# Shaping a minibinder against a Hymenobacteraceae protein

The target is a putative membrane protein from Hymenobacteraceae, possibly a single domain of it. Its binding site comprises several helical stretches and an adjoining loop.

Target sequence: MIRKFTVYMASALLLLGSTSCGGDDSIEQAAAQSVEQFEAAGVQGMKNDALFIAEATSANMLQVQLGDLALERAVSPEVKEMAQDMSTGHRRVMEDLQDVAVQGEFVVPNELGSSHQKVYNEVSGETGIGFDLAYIKRIREEHNRLLKRYEDMAENAINMDVKQFASKQLPLLRQHLQKAEALEDRLGSI

Starting minibinder, 66 residues: QSRAERERKRRDFLQFQVDFLVGKFERTRDRGFLRRALRVLRRSPGEDAVTRAFVRERMRRVRALL

Predicted complex (target, then binder):
Amino acid sequence: MIRKFTVYMASALLLLGSTSCGGDDSIEQAAAQSVEQFEAAGVQGMKNDALFIAEATSANMLQVQLGDLALERAVSPEVKEMAQDMSTGHRRVMEDLQDVAVQGEFVVPNELGSSHQKVYNEVSGETGIGFDLAYIKRIREEHNRLLKRYEDMAENAINMDVKQFASKQLPLLRQHLQKAEALEDRLGSI
Amino acid sequence: QSRAERERKRRDFLQFQVDFLVGKFERTRDRGFLRRALRVLRRSPGEDAVTRAFVRERMRRVRALL
Repeated sequence: MIRKFTVYMASALLLLGSTSCGGDDSIEQAAAQSVEQFEAAGVQGMKNDALFIAEATSANMLQVQLGDLALERAVSPEVKEMAQDMSTGHRRVMEDLQDVAVQGEFVVPNELGSSHQKVYNEVSGETGIGFDLAYIKRIREEHNRLLKRYEDMAENAINMDVKQFASKQLPLLRQHLQKAEALEDRLGSI
Repeated sequence: QSRAERERKRRDFLQFQVDFLVGKFERTRDRGFLRRALRVLRRSPGEDAVTRAFVRERMRRVRALL
């Protein structure tokens, strides 16, 4: 516990506290609550880590919800198989994430952030093969974003558990992205 | 999509979080996990009667373990 709070980069002080305004978005609200709690405990510079944990929670929740939806609604067997892989893999990521959030005392959102809710709505509004194509496209796009974000945090997170969590997930995220790209190419060539 | 569908998704996620924390308590006997579960539930008071009842029920169950 003490070592996690003493690894603090003083150079980040100018960016915290002066730029954050509370928003209605669940990701921003959770991150702001984490920063408030950290600052009350005398810990500075945690805004990026707090934002990442909140973003990652919402993103993993989105992948589980989309995967479960696709298991019910996709028409292609390959898409249902992908959906099962996504639901299973991101539930495991969520367990690791919850461990990090508990140990680091991060607040996490209780519902999807606005941008993730929009993605869910776009996919859920499709039917038939249109659903399959929308699902795979959004899975690829979201995993491309996730991979870049996790690569950044694996290098730059201040909290060592956050850094290790991000690094640990990179192989899974790369595999998911590659699978989504390959399936999108196959469905697009038909 | 509909408010009802969003509230169901919120309940599913709340159940996932609470079940994880209760499971951690059961394996470690650290009541801090139960207190965190209560904080999670208190932050999600529910936008409809179904979710509010869901939250109350889960809070009762968690409190009984403390």

All structures and binding outcomes here are computational predictions, and none comes from an experiment. Each mutant is built from and compared with the reference, the best design so far, initially the starting minibinder. Changes are always in the binder.

## The face of the binder's first helix

Problem. Arg10 forms a salt bridge with target Glu111, and Phe16 rests against target Met94 and Gln98, both from the first helix. Does p.Arg10Ala/p.Phe16Met gain or lose predicted affinity?

Solution. It loses a great deal, and the reference stands. No reliable binding arrangement emerges. Alanine cannot make the salt bridge and methionine is floppier than a ring, so either could be responsible.

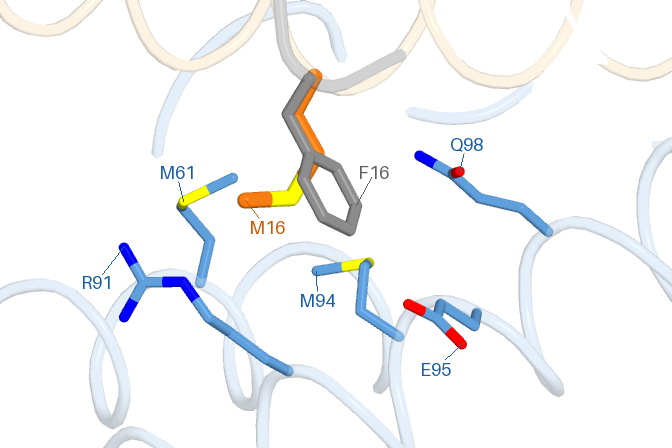
The change p.Phe16Met is shown near target Met94 and Gln98, with the old side chain gray, the new one orange and target residues blue. The close-ups each come from a single predicted structure, whose polar contacts are dashed; the description keeps to bonds found in a majority of the models.

Problem. Arg6 touches target Gln117, while Phe13 lies against target Thr57, Met61 and Asn110. Is the interaction likely to be reinforced by p.Arg6Tyr/p.Phe13Tyr?

Solution. No, it is likely to be severely undermined. The binder docks differently, with Tyr6 near target Asn156 and Ile158, and Tyr13 among target Phe38, Met46 and Asn159. The original site may have no room for an added hydroxyl at position 13.

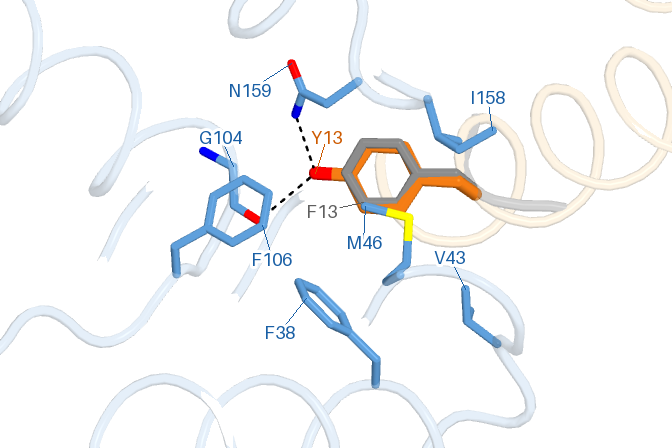
Superimposed designs show p.Phe13Tyr with target Phe38, Met46 and Asn159.

Problem. Phe20 covers target Glu95, Gln98 and Asp99. Arg43, in the second helix, hydrogen-bonds to the backbone of target Val108. Is p.Phe20Asn/p.Arg43Tyr predicted to be the better binder?

Solution. No, it is predicted to be far worse, with no dependable placement. Asparagine offers little nonpolar surface and tyrosine lacks arginine's array of hydrogen-bond donors, so both changes are suspect.

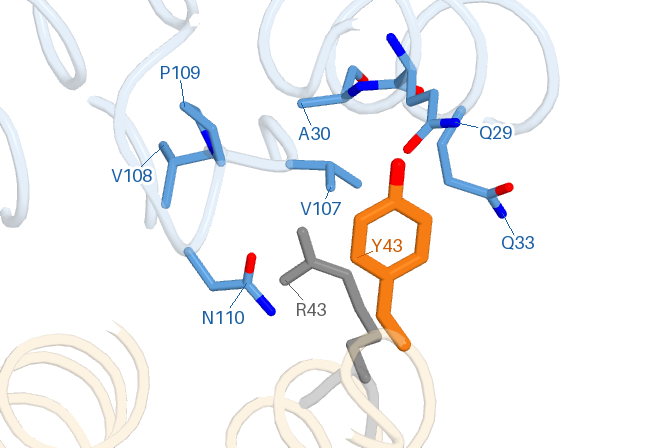
The change p.Arg43Tyr appears beside target Gln33, Val108 and Asn110.

Problem. Arg6 contacts target Gln117, and Phe20 spans target Glu95, Gln98 and Asp99. Does p.Arg6Met/p.Phe20Tyr gain or lose predicted affinity?

Solution. It loses affinity in the model. Met6 finds no lasting partner, and Tyr20 keeps target Gln98 and hydrogen-bonds to Asp99 but leaves Glu95. Binder Lys9 also slips off target Gln65, and Arg10 stops lying against target Glu111. The new hydrogen bond apparently cannot offset these losses.

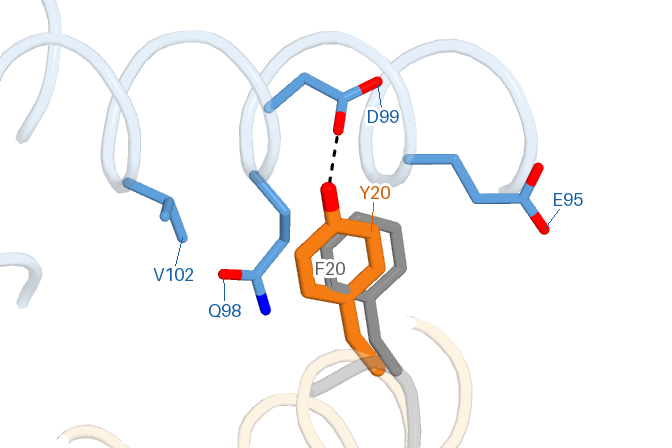
The change p.Phe20Tyr is drawn with target Glu95, Gln98 and Asp99.

Problem. Arg3 has no lasting target contact, while Lys9, in the first helix, leans on target Gln65 and Tyr120. Is the interaction likely to be reinforced by p.Arg3Gln/p.Lys9Arg?

Solution. Yes, likely reinforced, and this mutant becomes the reference. Gln3 stays free. Arg9 keeps both neighbours and hydrogen-bonds to target Gln117 and, through its own backbone, Gln65. Binder Arg6 gains a salt bridge to target Glu111, and Gln17 bonds to the backbone of target Pro109. Arginine's broad hydrogen-bonding tip is the probable source of the gain, though it is not tested alone.

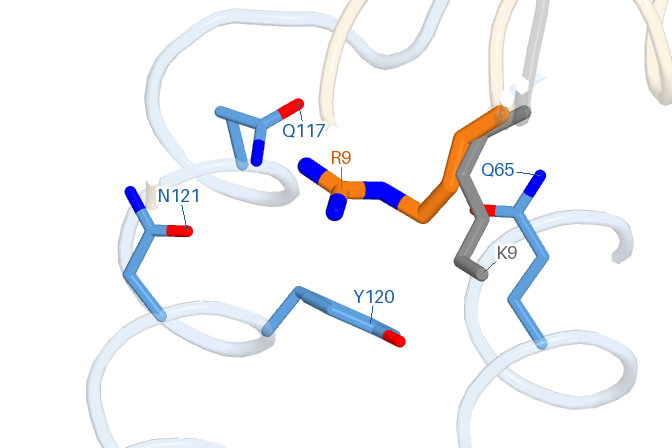
The change p.Lys9Arg is shown among target Gln65, Gln117 and Tyr120.

## The middle of the site and its acidic rim

Problem. Gln17, midway along the first helix, hydrogen-bonds to the backbone of target Pro109. Arg36, in the second, touches target Val102 and bonds to the backbone of Phe106. Is p.Gln17Met/p.Arg36Ser predicted to be the better binder?

Solution. Yes, predicted better, and both changes carry forward. The binder shifts, settling Met17 against target Thr57, Met61, Met94 and Gln98, while Ser36 only grazes the target. Arg9 trades target Gln65 for Asn121, and Leu21 reaches target Gln98. Burying a flexible nonpolar chain among methionines plausibly outweighs the lost hydrogen bonds.

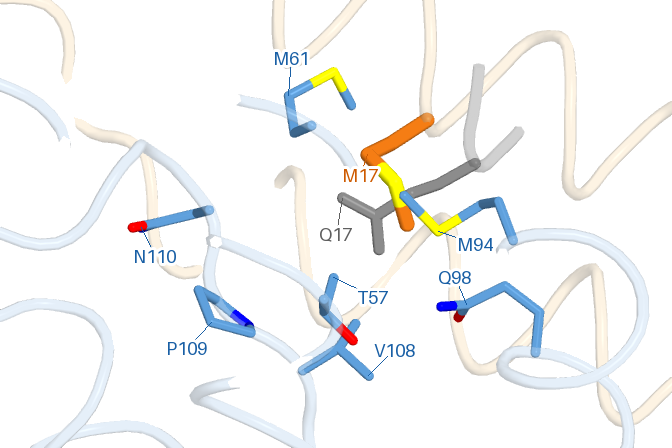
The change p.Gln17Met is drawn with target Thr57, Met61, Met94 and Gln98.

Problem. Arg27, late in the first helix, forms a salt bridge with target Glu95. Ser44, in a loop, hydrogen-bonds to target Asn110. Does p.Arg27Gln/p.Ser44Asn gain or lose predicted affinity?

Solution. It loses heavily and cannot be placed with confidence. Glutamine removes a charge facing the acidic rim, and asparagine may crowd a spot that fits serine. Their effects cannot be separated.

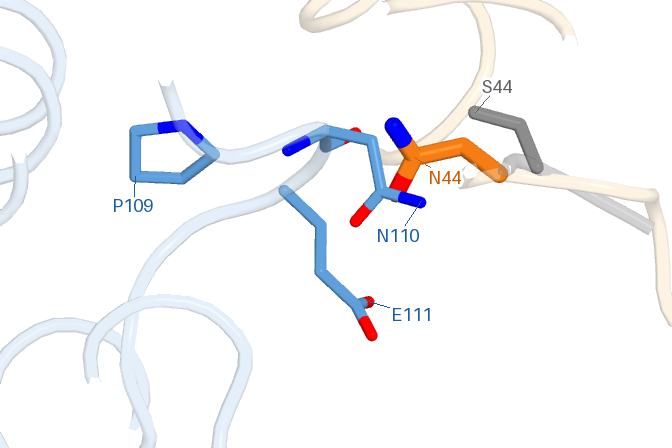
Superimposed designs show p.Ser44Asn near target Pro109, Asn110 and Glu111.

Problem. Phe20 now lies against target Met94, Glu95 and Gln98, while Arg31, in the second helix, has no regular partner. Is the interaction likely to be reinforced by p.Phe20Leu/p.Arg31Leu?

Solution. Yes, likely reinforced, and the reference takes both changes. Leu20 keeps the same neighbours and Leu31 stays off the target. Binder Arg10 settles against target Glu111, and Lys24 against target Glu95. A compact nonpolar side chain may seat the helix better, although Leu31 could help indirectly.

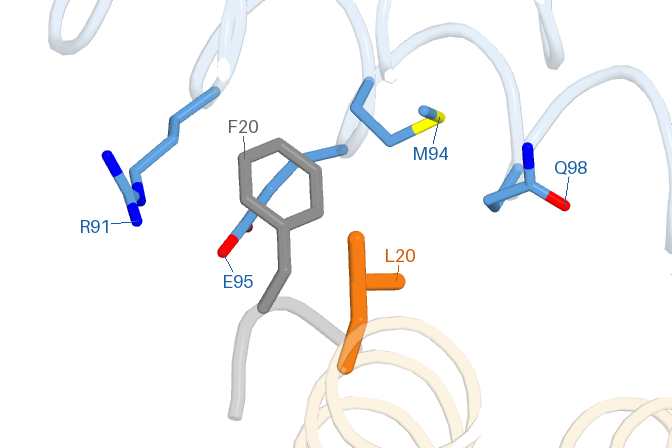
The change p.Phe20Leu appears beside target Met94, Glu95 and Gln98.

Problem. Lys24, in the first helix, forms salt bridges with target Glu95 and Asp99. Arg35, in the second, makes no consistent contact. Is p.Lys24Tyr/p.Arg35Met predicted to be the better binder?

Solution. No, it is predicted to be far worse, and its position on the target is uncertain. The likelier cause is the removal of a positive charge from between acidic side chains.

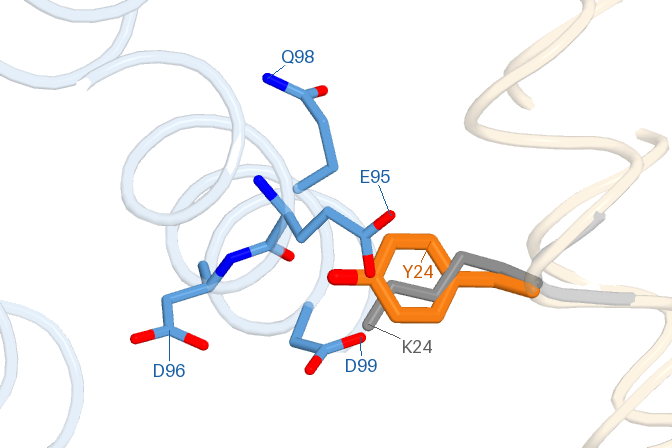
Superimposed designs show p.Lys24Tyr with target Glu95 and Asp99.

## The target loop and its flanking helices

Problem. Arg9 hydrogen-bonds to target Gln117 and Asn121 and rests on Tyr120, while Ser36 grazes target Val102. Does p.Arg9Met/p.Ser36Asp gain or lose predicted affinity?

Solution. It loses affinity in the model. Met9 keeps target Tyr120 but neither hydrogen bond, and Asp36 presses against target Val102. Binder Arg10 and Lys24 fit less closely against their glutamates. Both the missing polar tip and a charge beside valine could be costly.

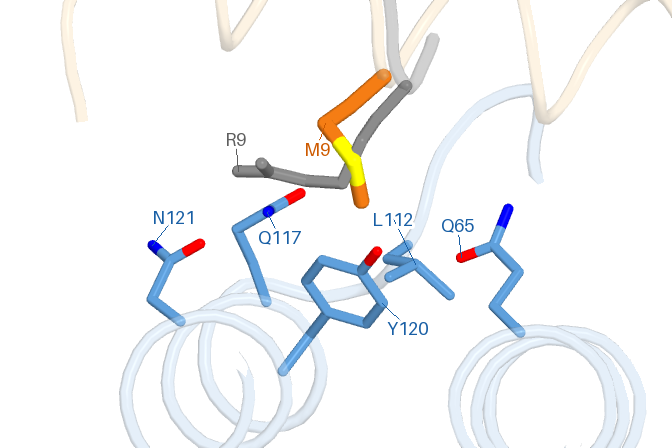
The change p.Arg9Met is shown among target Gln117, Tyr120 and Asn121.

Problem. In the second helix, Val40 touches Asn110 of the target loop, and Arg42 has no steady partner. Is the interaction likely to be reinforced by p.Val40Asp/p.Arg42Trp?

Solution. No, it is likely to be badly undermined. The binder shifts, leaving Asp40 just brushing target Val102 and Trp42 unengaged. Met17 loses target Met61, and Arg39 loses target Val107. Aspartate is costly to shield from water and may be unable to occupy valine's place.

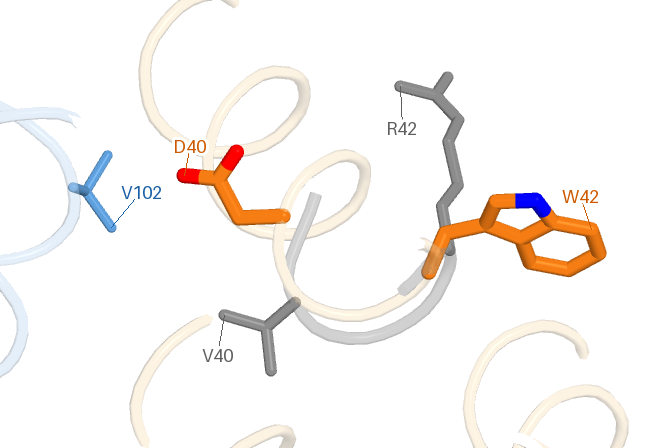
Superimposed designs show p.Val40Asp/p.Arg42Trp with target Val102.

Problem. Arg9 engages target Gln117, Tyr120 and Asn121. Phe13 nestles between target Met61 and the loop from Pro109 to Leu112. Is p.Arg9Glu/p.Phe13Leu predicted to be the better binder?

Solution. No, predicted far worse. Glu9 keeps target Gln117 and Tyr120 but drops Asn121. Leu13 picks up target Gln65 but leaves Pro109 and Asn110. Leucine may underfill this pocket, and a negative charge may suit the generally acidic site poorly.

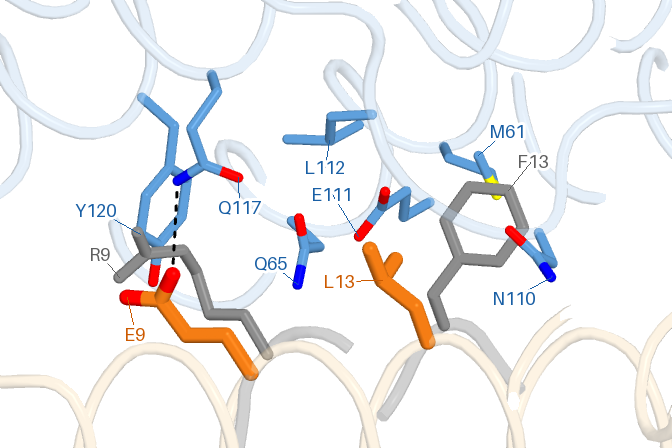
The changes p.Arg9Glu/p.Phe13Leu are drawn with target Met61, Asn110, Gln117 and Tyr120.

Problem. Arg10 lies against target Glu111. Arg43 touches target Val107 and hydrogen-bonds to Gln33, Val108 and Asn110. Does p.Arg10Glu/p.Arg43Pro gain or lose predicted affinity?

Solution. It loses greatly, and no trustworthy complex forms. Glu10 would be expected to repel target Glu111, while proline removes hydrogen-bond donors and can distort the helix.

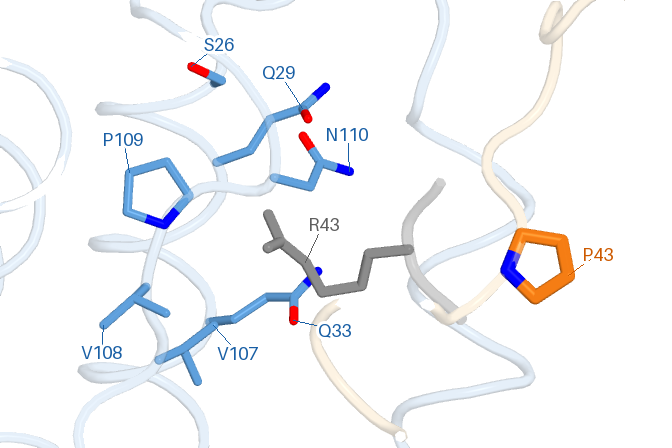
Superimposed designs show p.Arg43Pro near target Gln33, Val108 and Asn110.

## The binder's tip and the flanks of its first helix

Problem. Gln1, at the binder's tip, touches target Asn121 and hydrogen-bonds to Ser124. Arg35 has no lasting contact. Is the interaction likely to be reinforced by p.Gln1Ala/p.Arg35Met?

Solution. No, likely left about as is, so the reference stays. Ala1 skims target Asn121 and Met35 remains free, suggesting that the terminal hydrogen bond matters little. Tolerance of Met35 also points to Tyr24 as the trouble in p.Lys24Tyr/p.Arg35Met.

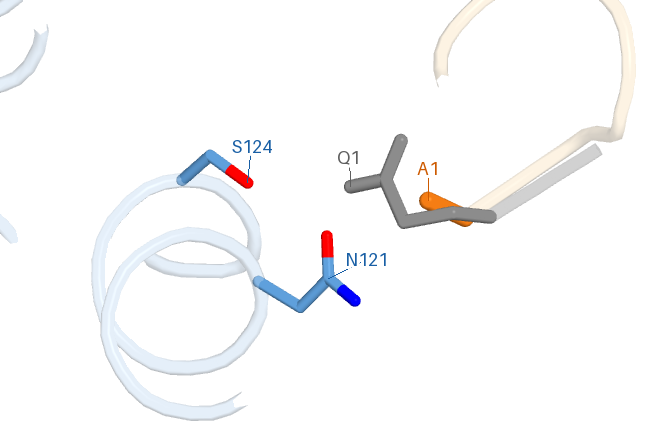
The change p.Gln1Ala appears beside target Asn121 and Ser124.

Problem. Phe16 now rests on target Met61, Arg91 and Met94, and Arg42 is unengaged. Is p.Phe16Tyr/p.Arg42Lys predicted to be the better binder?

Solution. No, predicted comparable, and neither change is kept. Tyr16 holds the same neighbours and adds target Val64, while Lys42 stays free. The ring probably does the work, with room to spare for a hydroxyl.

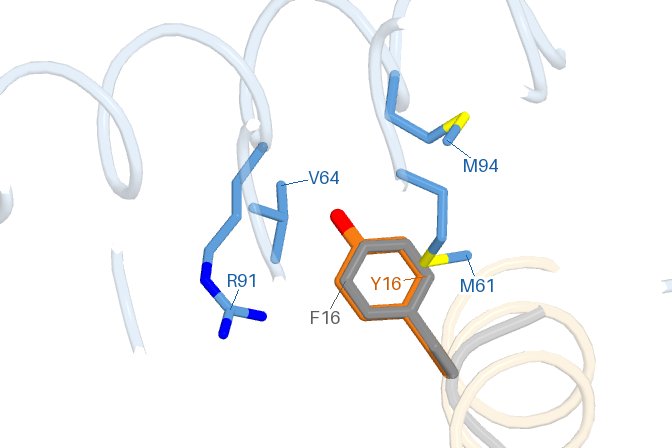
The change p.Phe16Tyr is shown among target Met61, Val64, Arg91 and Met94.

Problem. Asp12 grazes target Gln65, and Leu21 contacts target Gln98. Does p.Asp12Gln/p.Leu21Phe gain or lose predicted affinity?

Solution. Neither; predicted affinity is about the same, and the reference stays. Gln12 remains peripheral, and Phe21 extends to target Val102 while keeping Gln98. This edge seems to accept extra bulk without rewarding it.

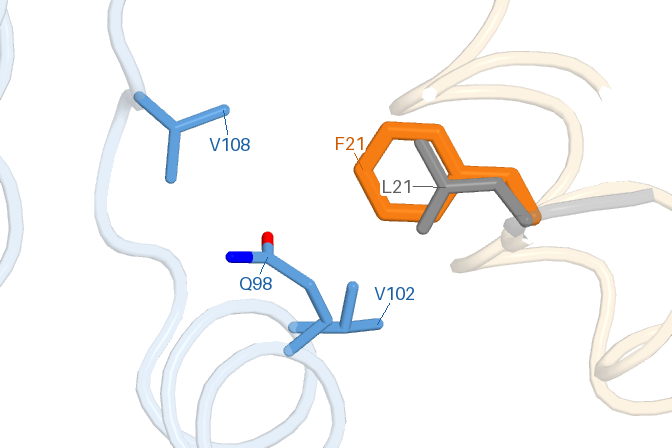
The change p.Leu21Phe is drawn with target Gln98, Val102 and Val108.

Problem. Phe13 sits between target Met61 and the loop, and Leu20 meets target Met94, Glu95 and Gln98. Is the interaction likely to be reinforced by p.Phe13Ile/p.Leu20Tyr?

Solution. No, it is likely to be greatly undermined. The binder moves, bringing Ile13 to target Gln98, Ala101 and Val108, and Tyr20 to target Met61, Val64, Gln65 and Asp68. Arg9 loses its hydrogen bonds to target Gln117 and Asn121. Both changes may fit the original site poorly, echoing the earlier replacements of Phe13 and the earlier Tyr20.

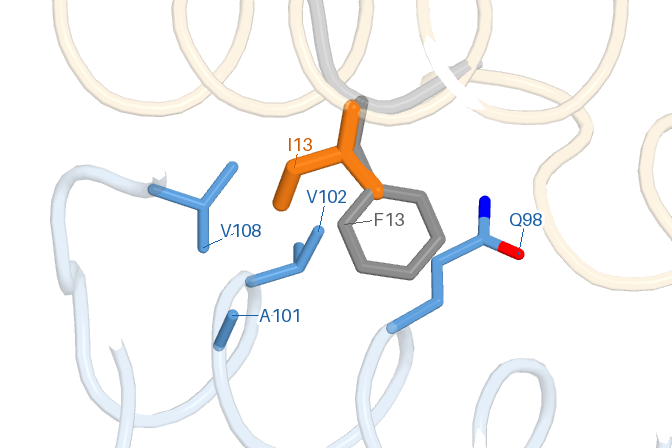
Superimposed designs show p.Phe13Ile with target Gln98, Ala101 and Val108.

Problem. Arg10 lies along target Glu111, and Leu21 along target Gln98. Is p.Arg10His/p.Leu21Ile predicted to be the better binder?

Solution. No, predicted worse. His10 only brushes target Asn110 and Glu111, and Ile21 scarcely reaches target Gln98. Histidine is shorter than arginine and mostly uncharged, and isoleucine branches nearer the backbone, so both may fall short of their partners.

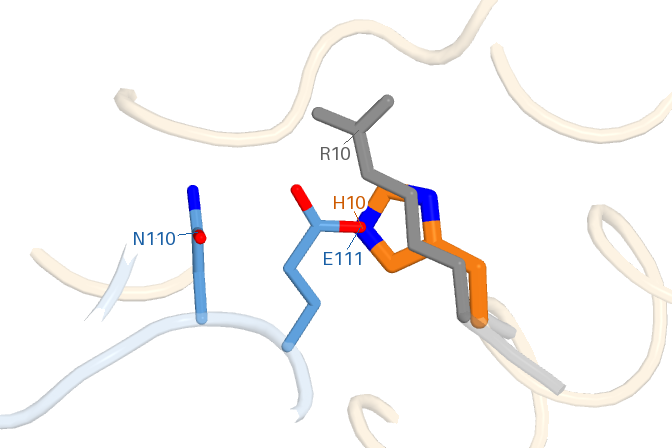
The change p.Arg10His appears beside target Asn110 and Glu111.

## The whole interface

The best design is the reference established by p.Phe20Leu/p.Arg31Leu, which also carries p.Arg3Gln/p.Lys9Arg and p.Gln17Met/p.Arg36Ser. It is predicted to bind far better than the starting minibinder, through a confidently modelled interface.

Final sequence: QSQAERERRRRDFLQFMVDLLVGKFERTRDLGFLRSALRVLRRSPGEDAVTRAFVRERMRRVRALL

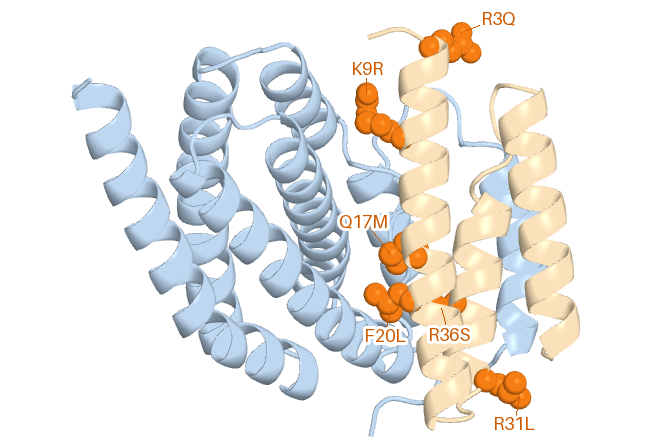
The final complex shows the target in pale blue and the binder in pale orange, with side chains that differ from the start as orange spheres.

Because the changes come in pairs, preferences at single positions are inferences. The predictions favor a nonpolar stripe on the binder's first helix: Phe13 between target Met61 and the loop, an aromatic ring at 16, Met17 against target Met61 and Met94, and a compact Leu20 beside target Gln98.

Around that stripe they favor long, positive side chains: Arg9 for target Gln117, Tyr120 and Asn121, Arg10 for target Glu111, and Lys24 and Arg27 for the acidic rim at target Glu95 and Asp99. Binder Val40, Arg43 and Ser44 hold the target loop and appear worth keeping, whereas positions 1, 12 and 35 look permissive.

The predictions argue against replacing binder Phe13, putting tyrosine or asparagine at 20, removing the positive charges at the interface's rim, introducing acids at 9, 10, 36 or 40, and placing proline at 43.